The target was a DUF1844 domain-containing protein from Sphingomonadales.

Target sequence: MANRSDEAATVTDDDAAFAEGAITLWANLLTLIGTHLRETGTPRQEVLDMLTMLHETNEETIRSPRARAVASRHLMSVYRALGEA

Starting minibinder sequence: SRERLARVEAAVAARDPDAETMAVDLAIPMMRRSLELQKQIQEAEESGASPGEIRRLKSQLKEVYAILADLKDLIIEAKRQRAEREAAEEEHH

Folding the sequences together gives this model.
Amino acid sequence: MANRSDEAATVTDDDAAFAEGAITLWANLLTLIGTHLRETGTPRQEVLDMLTMLHETNEETIRSPRARAVASRHLMSVYRALGEA
Amino acid sequence: SRERLARVEAAVAARDPDAETMAVDLAIPMMRRSLELQKQIQEAEESGASPGEIRRLKSQLKEVYAILADLKDLIIEAKRQRAEREAAEEEHH
Repeated sequence: MANRSDEAATVTDDDAAFAEGAITLWANLLTLIGTHLRETGTPRQEVLDMLTMLHETNEETIRSPRARAVASRHLMSVYRALGEA
Repeated sequence: SRERLARVEAAVAARDPDAETMAVDLAIPMMRRSLELQKQIQEAEESGASPGEIRRLKSQLKEVYAILADLKDLIIEAKRQRAEREAAEEEHH
């Protein structure tokens, strides 16, 4: 979880820590959910649409360019895991 | 949502073959809730909402993430249980 003591003084570090923790959890969940949905016959496009929603929300809500880059790397990894199978 | 989480936990503990689906069916709306909360927090900050309202929304987001973290572990275990069942079935063929 992100460290939140006195973070009002350094918004960029707060954003990076929060985004990294949240995106890691999201990446794990999307991979686990995606493989489940694919194995039960849910069309792959629905999984990709969820990834797109997450990407769009991150672009709108994460202000730090560094934190956005971390989020994009995790999402690309999920795309590869789900799209290549 | 904590009540639904407890039902998923029970299904995993019982090795219910539906446990994985139950966990995924809860995780999807919780993930959507987290995205809605992220946008609400941004909108509240941009509109100058009170610090108390922003703190309330962030507390709700923290709770959603706590449930999602538990669900991640439950999905992992439920997948392990399914793999075990599938291996046992293959041995009979």

All structures described here, and all gains, losses and neutral effects, were computed rather than measured.

## Variant 1: S34H

S34, on the binder's second helix, formed a hydrogen bond to target W26. Compared with the starting design, which served as the first reference, S34H was predicted to preserve affinity. The histidine lay against W26 without that bond, and binder Y65 gained contact with target G21. Packing may have compensated for the lost polar interaction. The reference was retained.

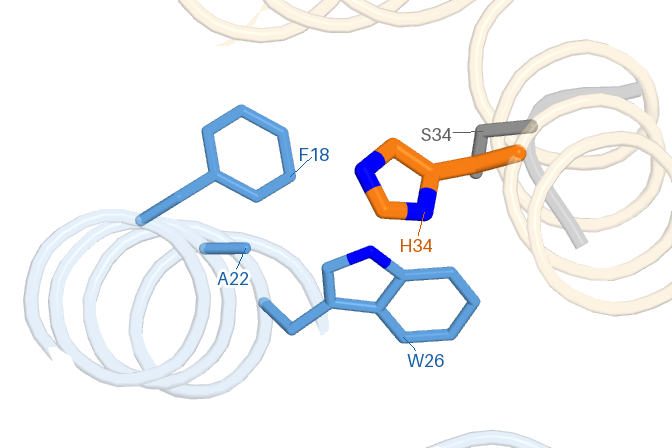
S34H near target F18, A22 and W26, with the old side chain gray, the new one orange and target residues blue. Only one of the repeated predictions is pictured each time, with dashes for its possible hydrogen bonds; the discussion ignores those that don't recur across predictions.

## Variant 2: Q42N, K62R and L68A

Binder Q42, on helix 2, hydrogen-bonded to the backbone of target E60 and touched T61. On helix 3, K62 had no stable partner and L68 rested against target L29. Together, Q42N, K62R and L68A likely favored complex formation, and this variant became the reference.

N42 bonded to the backbone of target T61 and contacted R63, while R62 reached target F18 and A68 met target W26. Binder A27 and M31 gained contacts with target I33 and L54, respectively, although other interactions, including the S34 hydrogen bond, disappeared. The small alanine may have let the helices settle differently, but its contribution was not isolated.

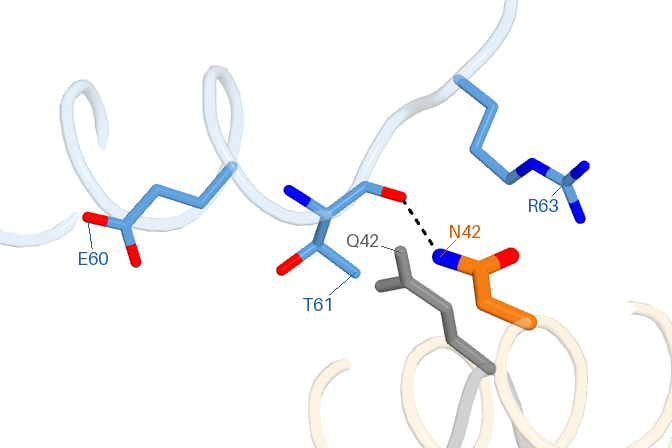
Q42N beside target E60, T61 and R63.

## Variant 3: E20I and S34E

On helix 2, binder E20 packed against and hydrogen-bonded to target H36, close to the similarly charged E39. S34 now only grazed target W26. E20I with S34E was predicted to make a looser binder than the reference, and the pair was discarded. I20 still touched H36 but could not hydrogen-bond to it, a plausible cause of the decline. E34 remained at the margin of W26.

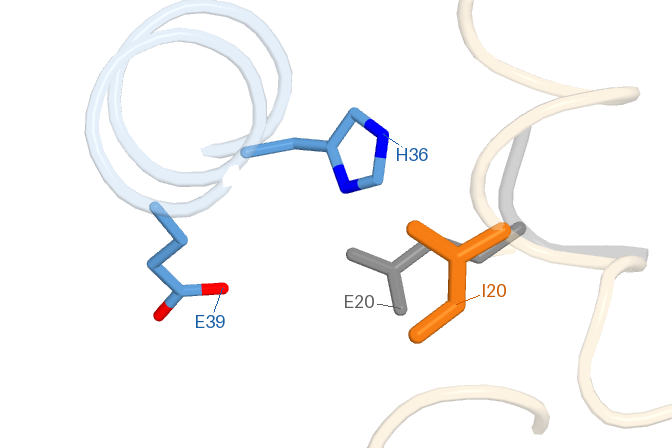
E20I beside target H36 and E39.

## Variant 4: E20D, A69Y and K72R

E20D shortened the binder's partner for target H36, while A69Y and K72R replaced helix 3 residues that touched target L25. In this variant, the binder's modelled hold on the target was much weaker, and the reference stood.

Both new helix 3 residues kept contact with L25, and R72 also reached target L29. However, D20 made no hydrogen bond to H36, and binder R82 lost its salt bridge to target E39. Aspartate may have been too short, or the bulkier residues may have displaced helix 3.

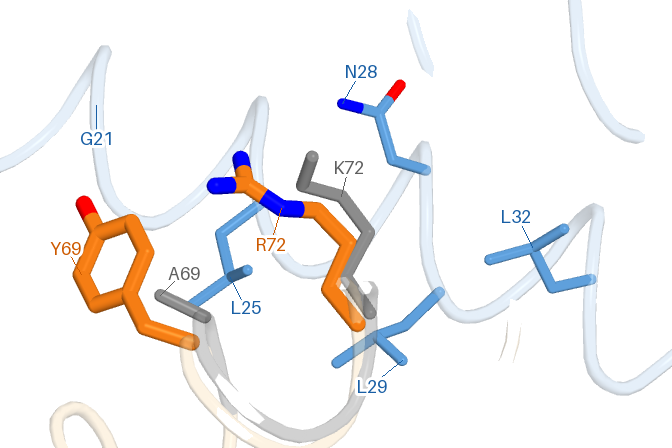
K72R and A69Y among target G21, L25, N28, L29 and L32.

## Variant 5: E45L and Y65F

Binder E45, on helix 2, formed a salt bridge with target R63, and Y65, on helix 3, lay against target F18, A22 and W26. Compared with the reference, E45L with Y65F was predicted to reduce affinity, and neither was kept. F65 retained the tyrosine's partners, whereas L45 made no lasting contact, so the missing salt bridge was the more likely cause.

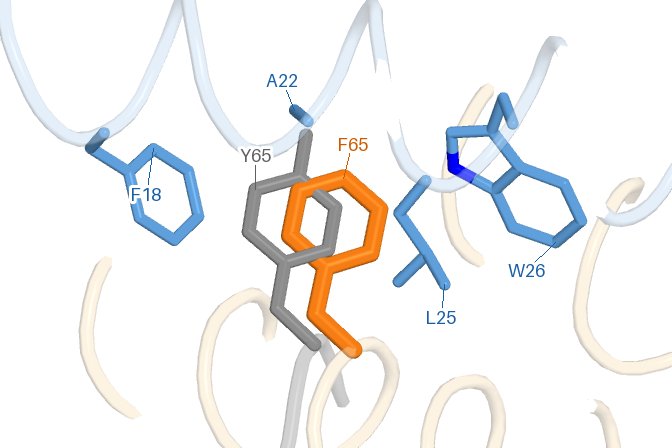
Y65F among target F18, A22, L25 and W26.

## Variant 6: E20L and A68W

Binder E20 bonded to target H36, and A68 sat against target W26. In the prediction, E20L with A68W strongly disfavored complex formation, and both were dropped. The binder could not be placed reliably, leaving no new contacts to interpret. On chemical grounds, leucine could not supply the hydrogen bond, and tryptophan may have overfilled the alanine's space.

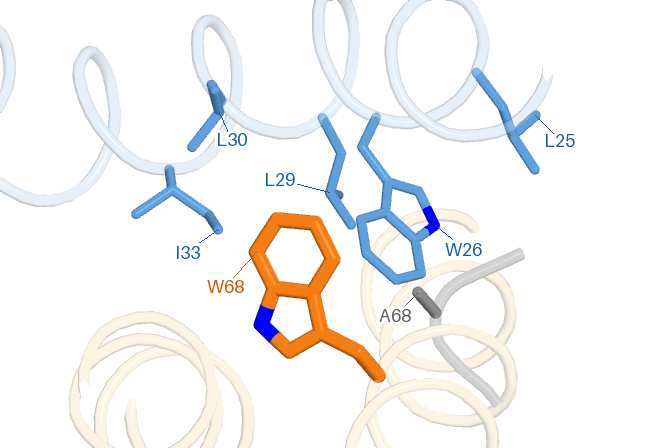
A68W with target L25, W26, L29, L30 and I33.

## Variant 7: M31L and E46D

On helix 2, binder M31 contacted target W26, L30 and L54, while E46 only brushed target R63. M31L with E46D was predicted to give a tighter binder, which became the reference.

L31 kept the contacts with W26 and L54, and D46 formed a salt bridge with R63. The shorter acid apparently positioned its charge better, though leucine, being less flexible than methionine, may also have helped.

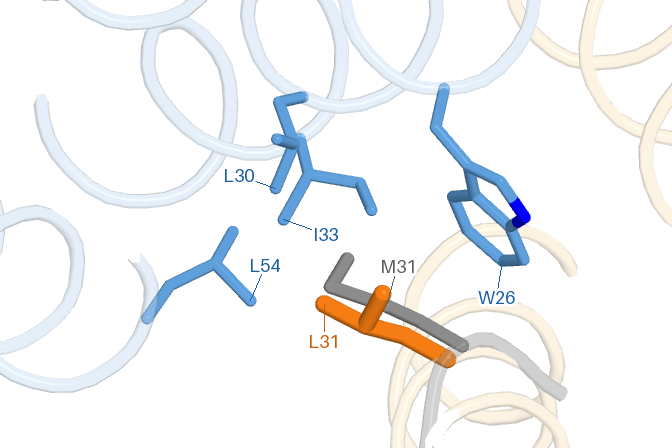
M31L among target W26, L30, I33 and L54.

## Variant 8: E20N

E20N alone replaced the glutamate bonded to target H36 with a shorter, neutral amide. The binder's computed hold on the target was far weaker, and the substitution was rejected. No reliable bound arrangement emerged. This single change suggested that glutamate's reach, charge or both mattered, despite possible repulsion from target E39.

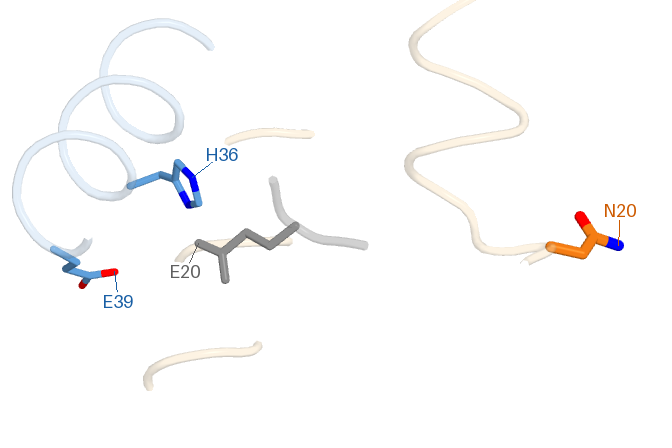
E20N near target H36 and E39, with the variant superimposed on the reference pose.

## Variant 9: N42E and Y65V

Binder N42 bonded to the backbone of target T61 and touched R63, while Y65 covered target F18, A22 and W26. N42E with Y65V was predicted to reduce affinity sharply, so the reference was unchanged.

E42 formed a salt bridge with R63 but gave up the backbone bond. V65 reached only F18, which binder L61 now also touched. Either the lost bond or the reduced packing could have been responsible, and the new charge pair evidently did not compensate.

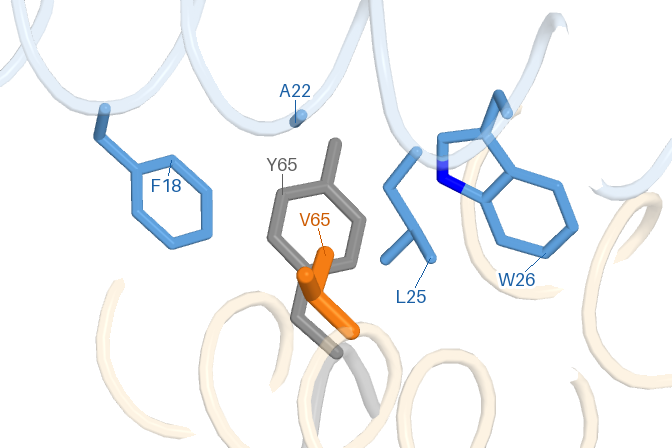
Y65V with target F18, A22, L25 and W26.

## Variant 10: L35Y and K72W

Binder L35, on helix 2, packed against target L54 and T57, and K72 against target L25. L35Y with K72W likely disfavored complex formation and was not carried forward. Both residues kept their partners, Y35 added a hydrogen bond to target N58, and W72 reached target N28 and L32. These added contacts did not explain the decline.

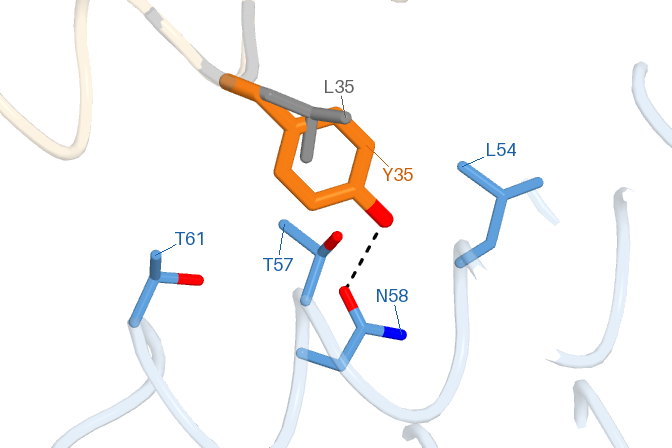
L35Y beside target L54, T57, N58 and T61.

## Variant 11: E20V and D46H

E20V and D46H removed the binder acids paired with target H36 and R63, respectively. The expected result was a much looser binder than the reference, and the variant was set aside.

V20 touched H36 without a hydrogen bond, and H46 found no stable partner. Binder N42 also lost its bond to the target backbone, and K79 its salt bridge to target E39. Losing polar anchors at both ends of the interface probably outweighed the packing gained elsewhere.

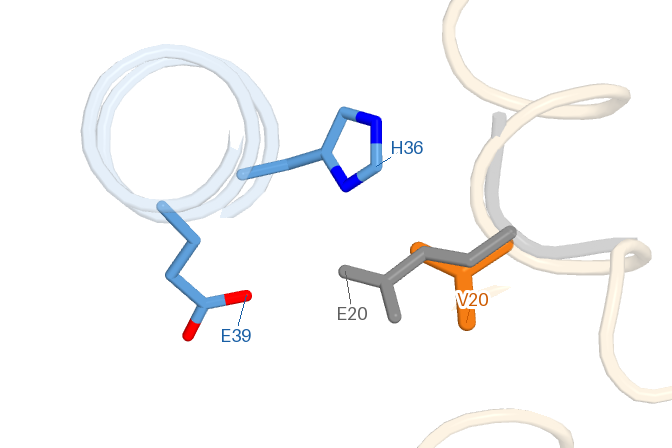
E20V beside target H36 and E39.

## Variant 12: Y65W

Y65W enlarged the binder ring that lay against target F18, A22 and W26. The binder's predicted hold was essentially unchanged, and tyrosine remained in the reference. Tryptophan touched the same residues, suggesting that this site had room for a larger ring but gained little from it.

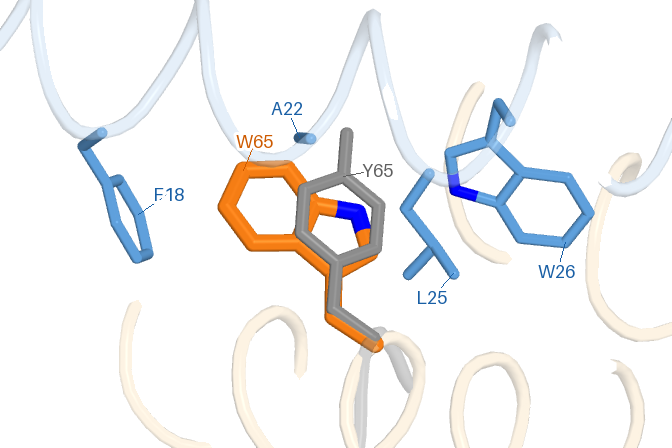
Y65W among target F18, A22, L25 and W26.

## Variant 13: S34H

S34H was tested again, now in a reference whose serine scarcely contacted target W26. It was predicted to enhance affinity and was adopted.

H34 packed against W26, while binder Y65 shifted from W26 to target L25. Binder L61 gained contact with target F18, and R62 formed a salt bridge with target D15. In variant 1, histidine had displaced a hydrogen bond. Here there was none to lose, which may explain why the same substitution fared differently.

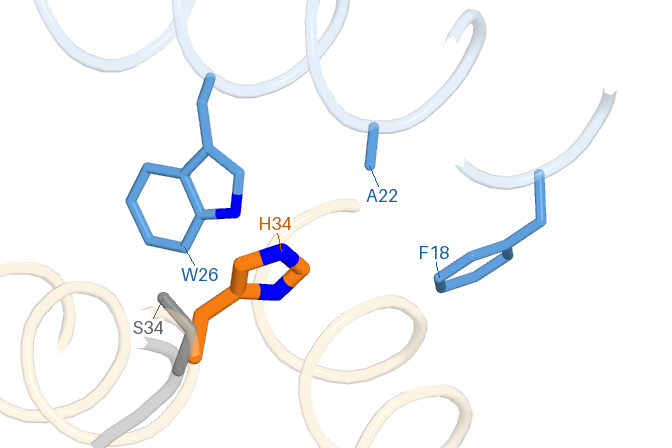
S34H near target F18, A22 and W26.

## Variant 14: L71I and K79F

On helix 3, binder L71 grazed target L29, while K79 touched target L32 and hydrogen-bonded to T35. L71I with K79F likely left complex formation about the same, and the reference was retained.

I71 remained peripheral. F79 spread across target L32, T35 and H36, but the lysine's hydrogen bond was lost, as was one from binder T21 to H36. The added packing and lost bonds may have roughly cancelled.

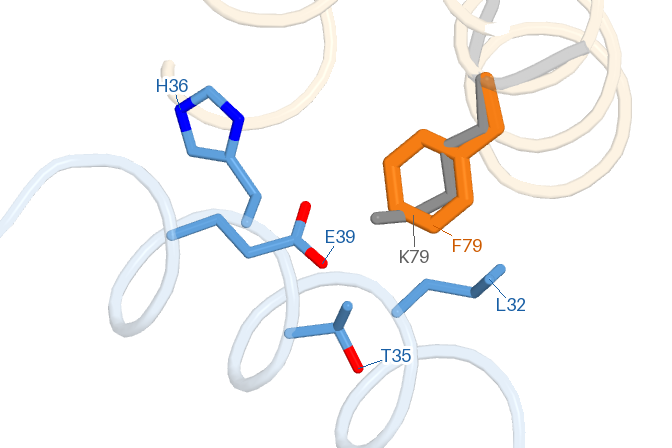
K79F beside target L32, T35, H36 and E39.

## Variant 15: V24Y and R62M

Binder V24, on helix 2, touched target H36, while R62 paired with target D15 and lay against F18. V24Y with R62M was predicted to produce a far looser binder, and neither was kept.

Y24 contacted target L32, I33 and H36, but binder E20 lost its interaction with H36 entirely. M62 kept the F18 contact without the salt bridge. The tyrosine may have crowded out E20, although that effect could not be separated from the loss of the arginine.

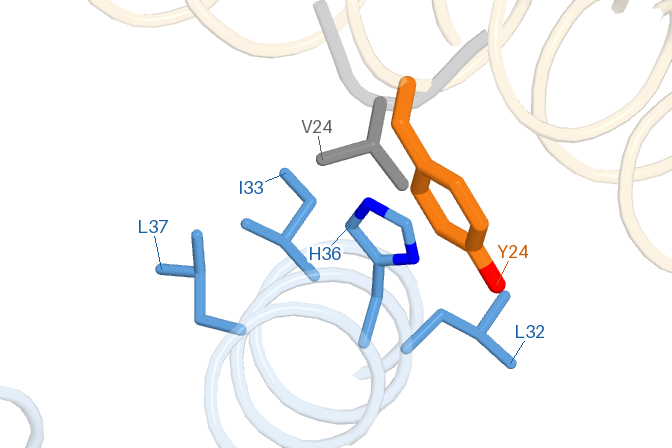
V24Y among target L32, I33, H36 and L37.

## Variant 16: P29V and Y65V

Binder P29, within helix 2, had no consistent target contact, and Y65 touched target F18, G21, A22 and L25. With P29V and Y65V, the binder's modelled hold was stronger, and this variant became the reference.

V29 stayed out of the interface, V65 contacted F18 and A22, and binder H34 gained a hydrogen bond to target W26. Removing proline may have made helix 2 more regular and so repositioned H34. Valine was evidently acceptable at position 65 here, suggesting that the decline in variant 9 arose from N42E or from the different sequence background.

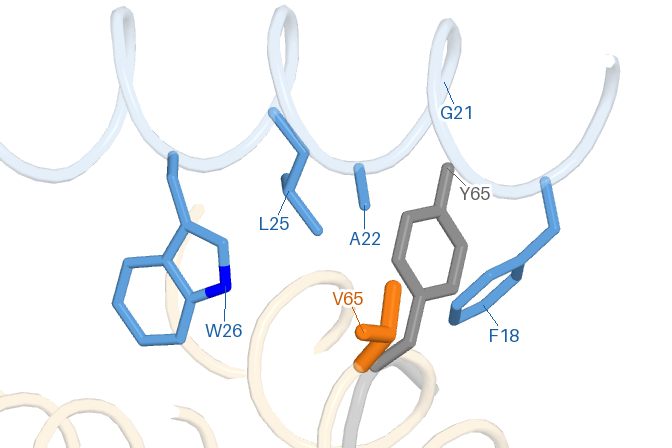
Y65V with target F18, G21, A22, L25 and W26.

## The resulting design

Variant 16 was the best design overall, with predicted binding far better than that of the starting design. It carried P29V, M31L, S34H, Q42N, E46D, K62R, Y65V and L68A.

Final sequence: SRERLARVEAAVAARDPDAETMAVDLAIVMLRRHLELQKQINEAEDSGASPGEIRRLKSQLREVVAIAADLKDLIIEAKRQRAEREAAEEEHH

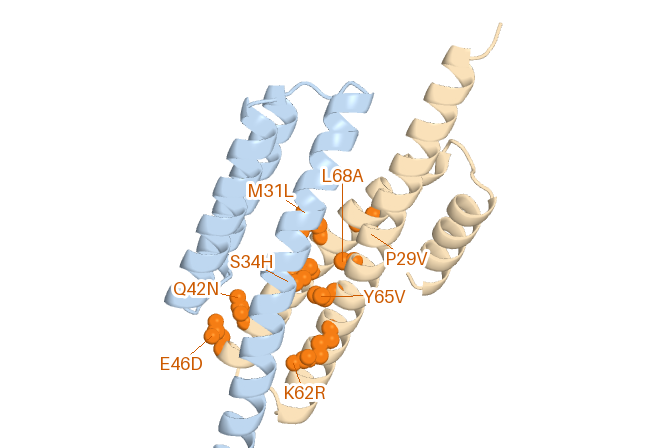
The final complex, with the target pale blue, the binder pale orange and side chains that differ from the start shown as orange spheres.

The predictions favored a nonpolar center built largely from modest side chains. On binder helix 2, V24, A27 and I28 covered target I33, and L35 met target L54 and T57. On helix 3, L61 and V65 lay against target F18, and I75 and I76 against target L32. Target W26 was surrounded by binder M30, L31, a small A68 and an H34 that offered both packing and a hydrogen bond. Binder position 65 accepted a large aromatic or, in one background, valine, and the favored helix 2 lacked proline at position 29.

Around this center, the predictions favored polar side chains of suitable length and charge. The clearest case was glutamate at binder position 20, facing target H36, since every variant that replaced it fared worse. The preferred design also had asparagine at 42 for the backbone of target T61, acids at 45 and 46 near target R63, and basic residues at 58 and 62 for target D15 and at 79 and 82 for target E39. The predictions argued against giving up these polar pairs for extra nonpolar contact. They also disfavored variants with large aromatics at binder positions 24, 35, 68, 69 or 72, although each of those was tested only alongside other substitutions.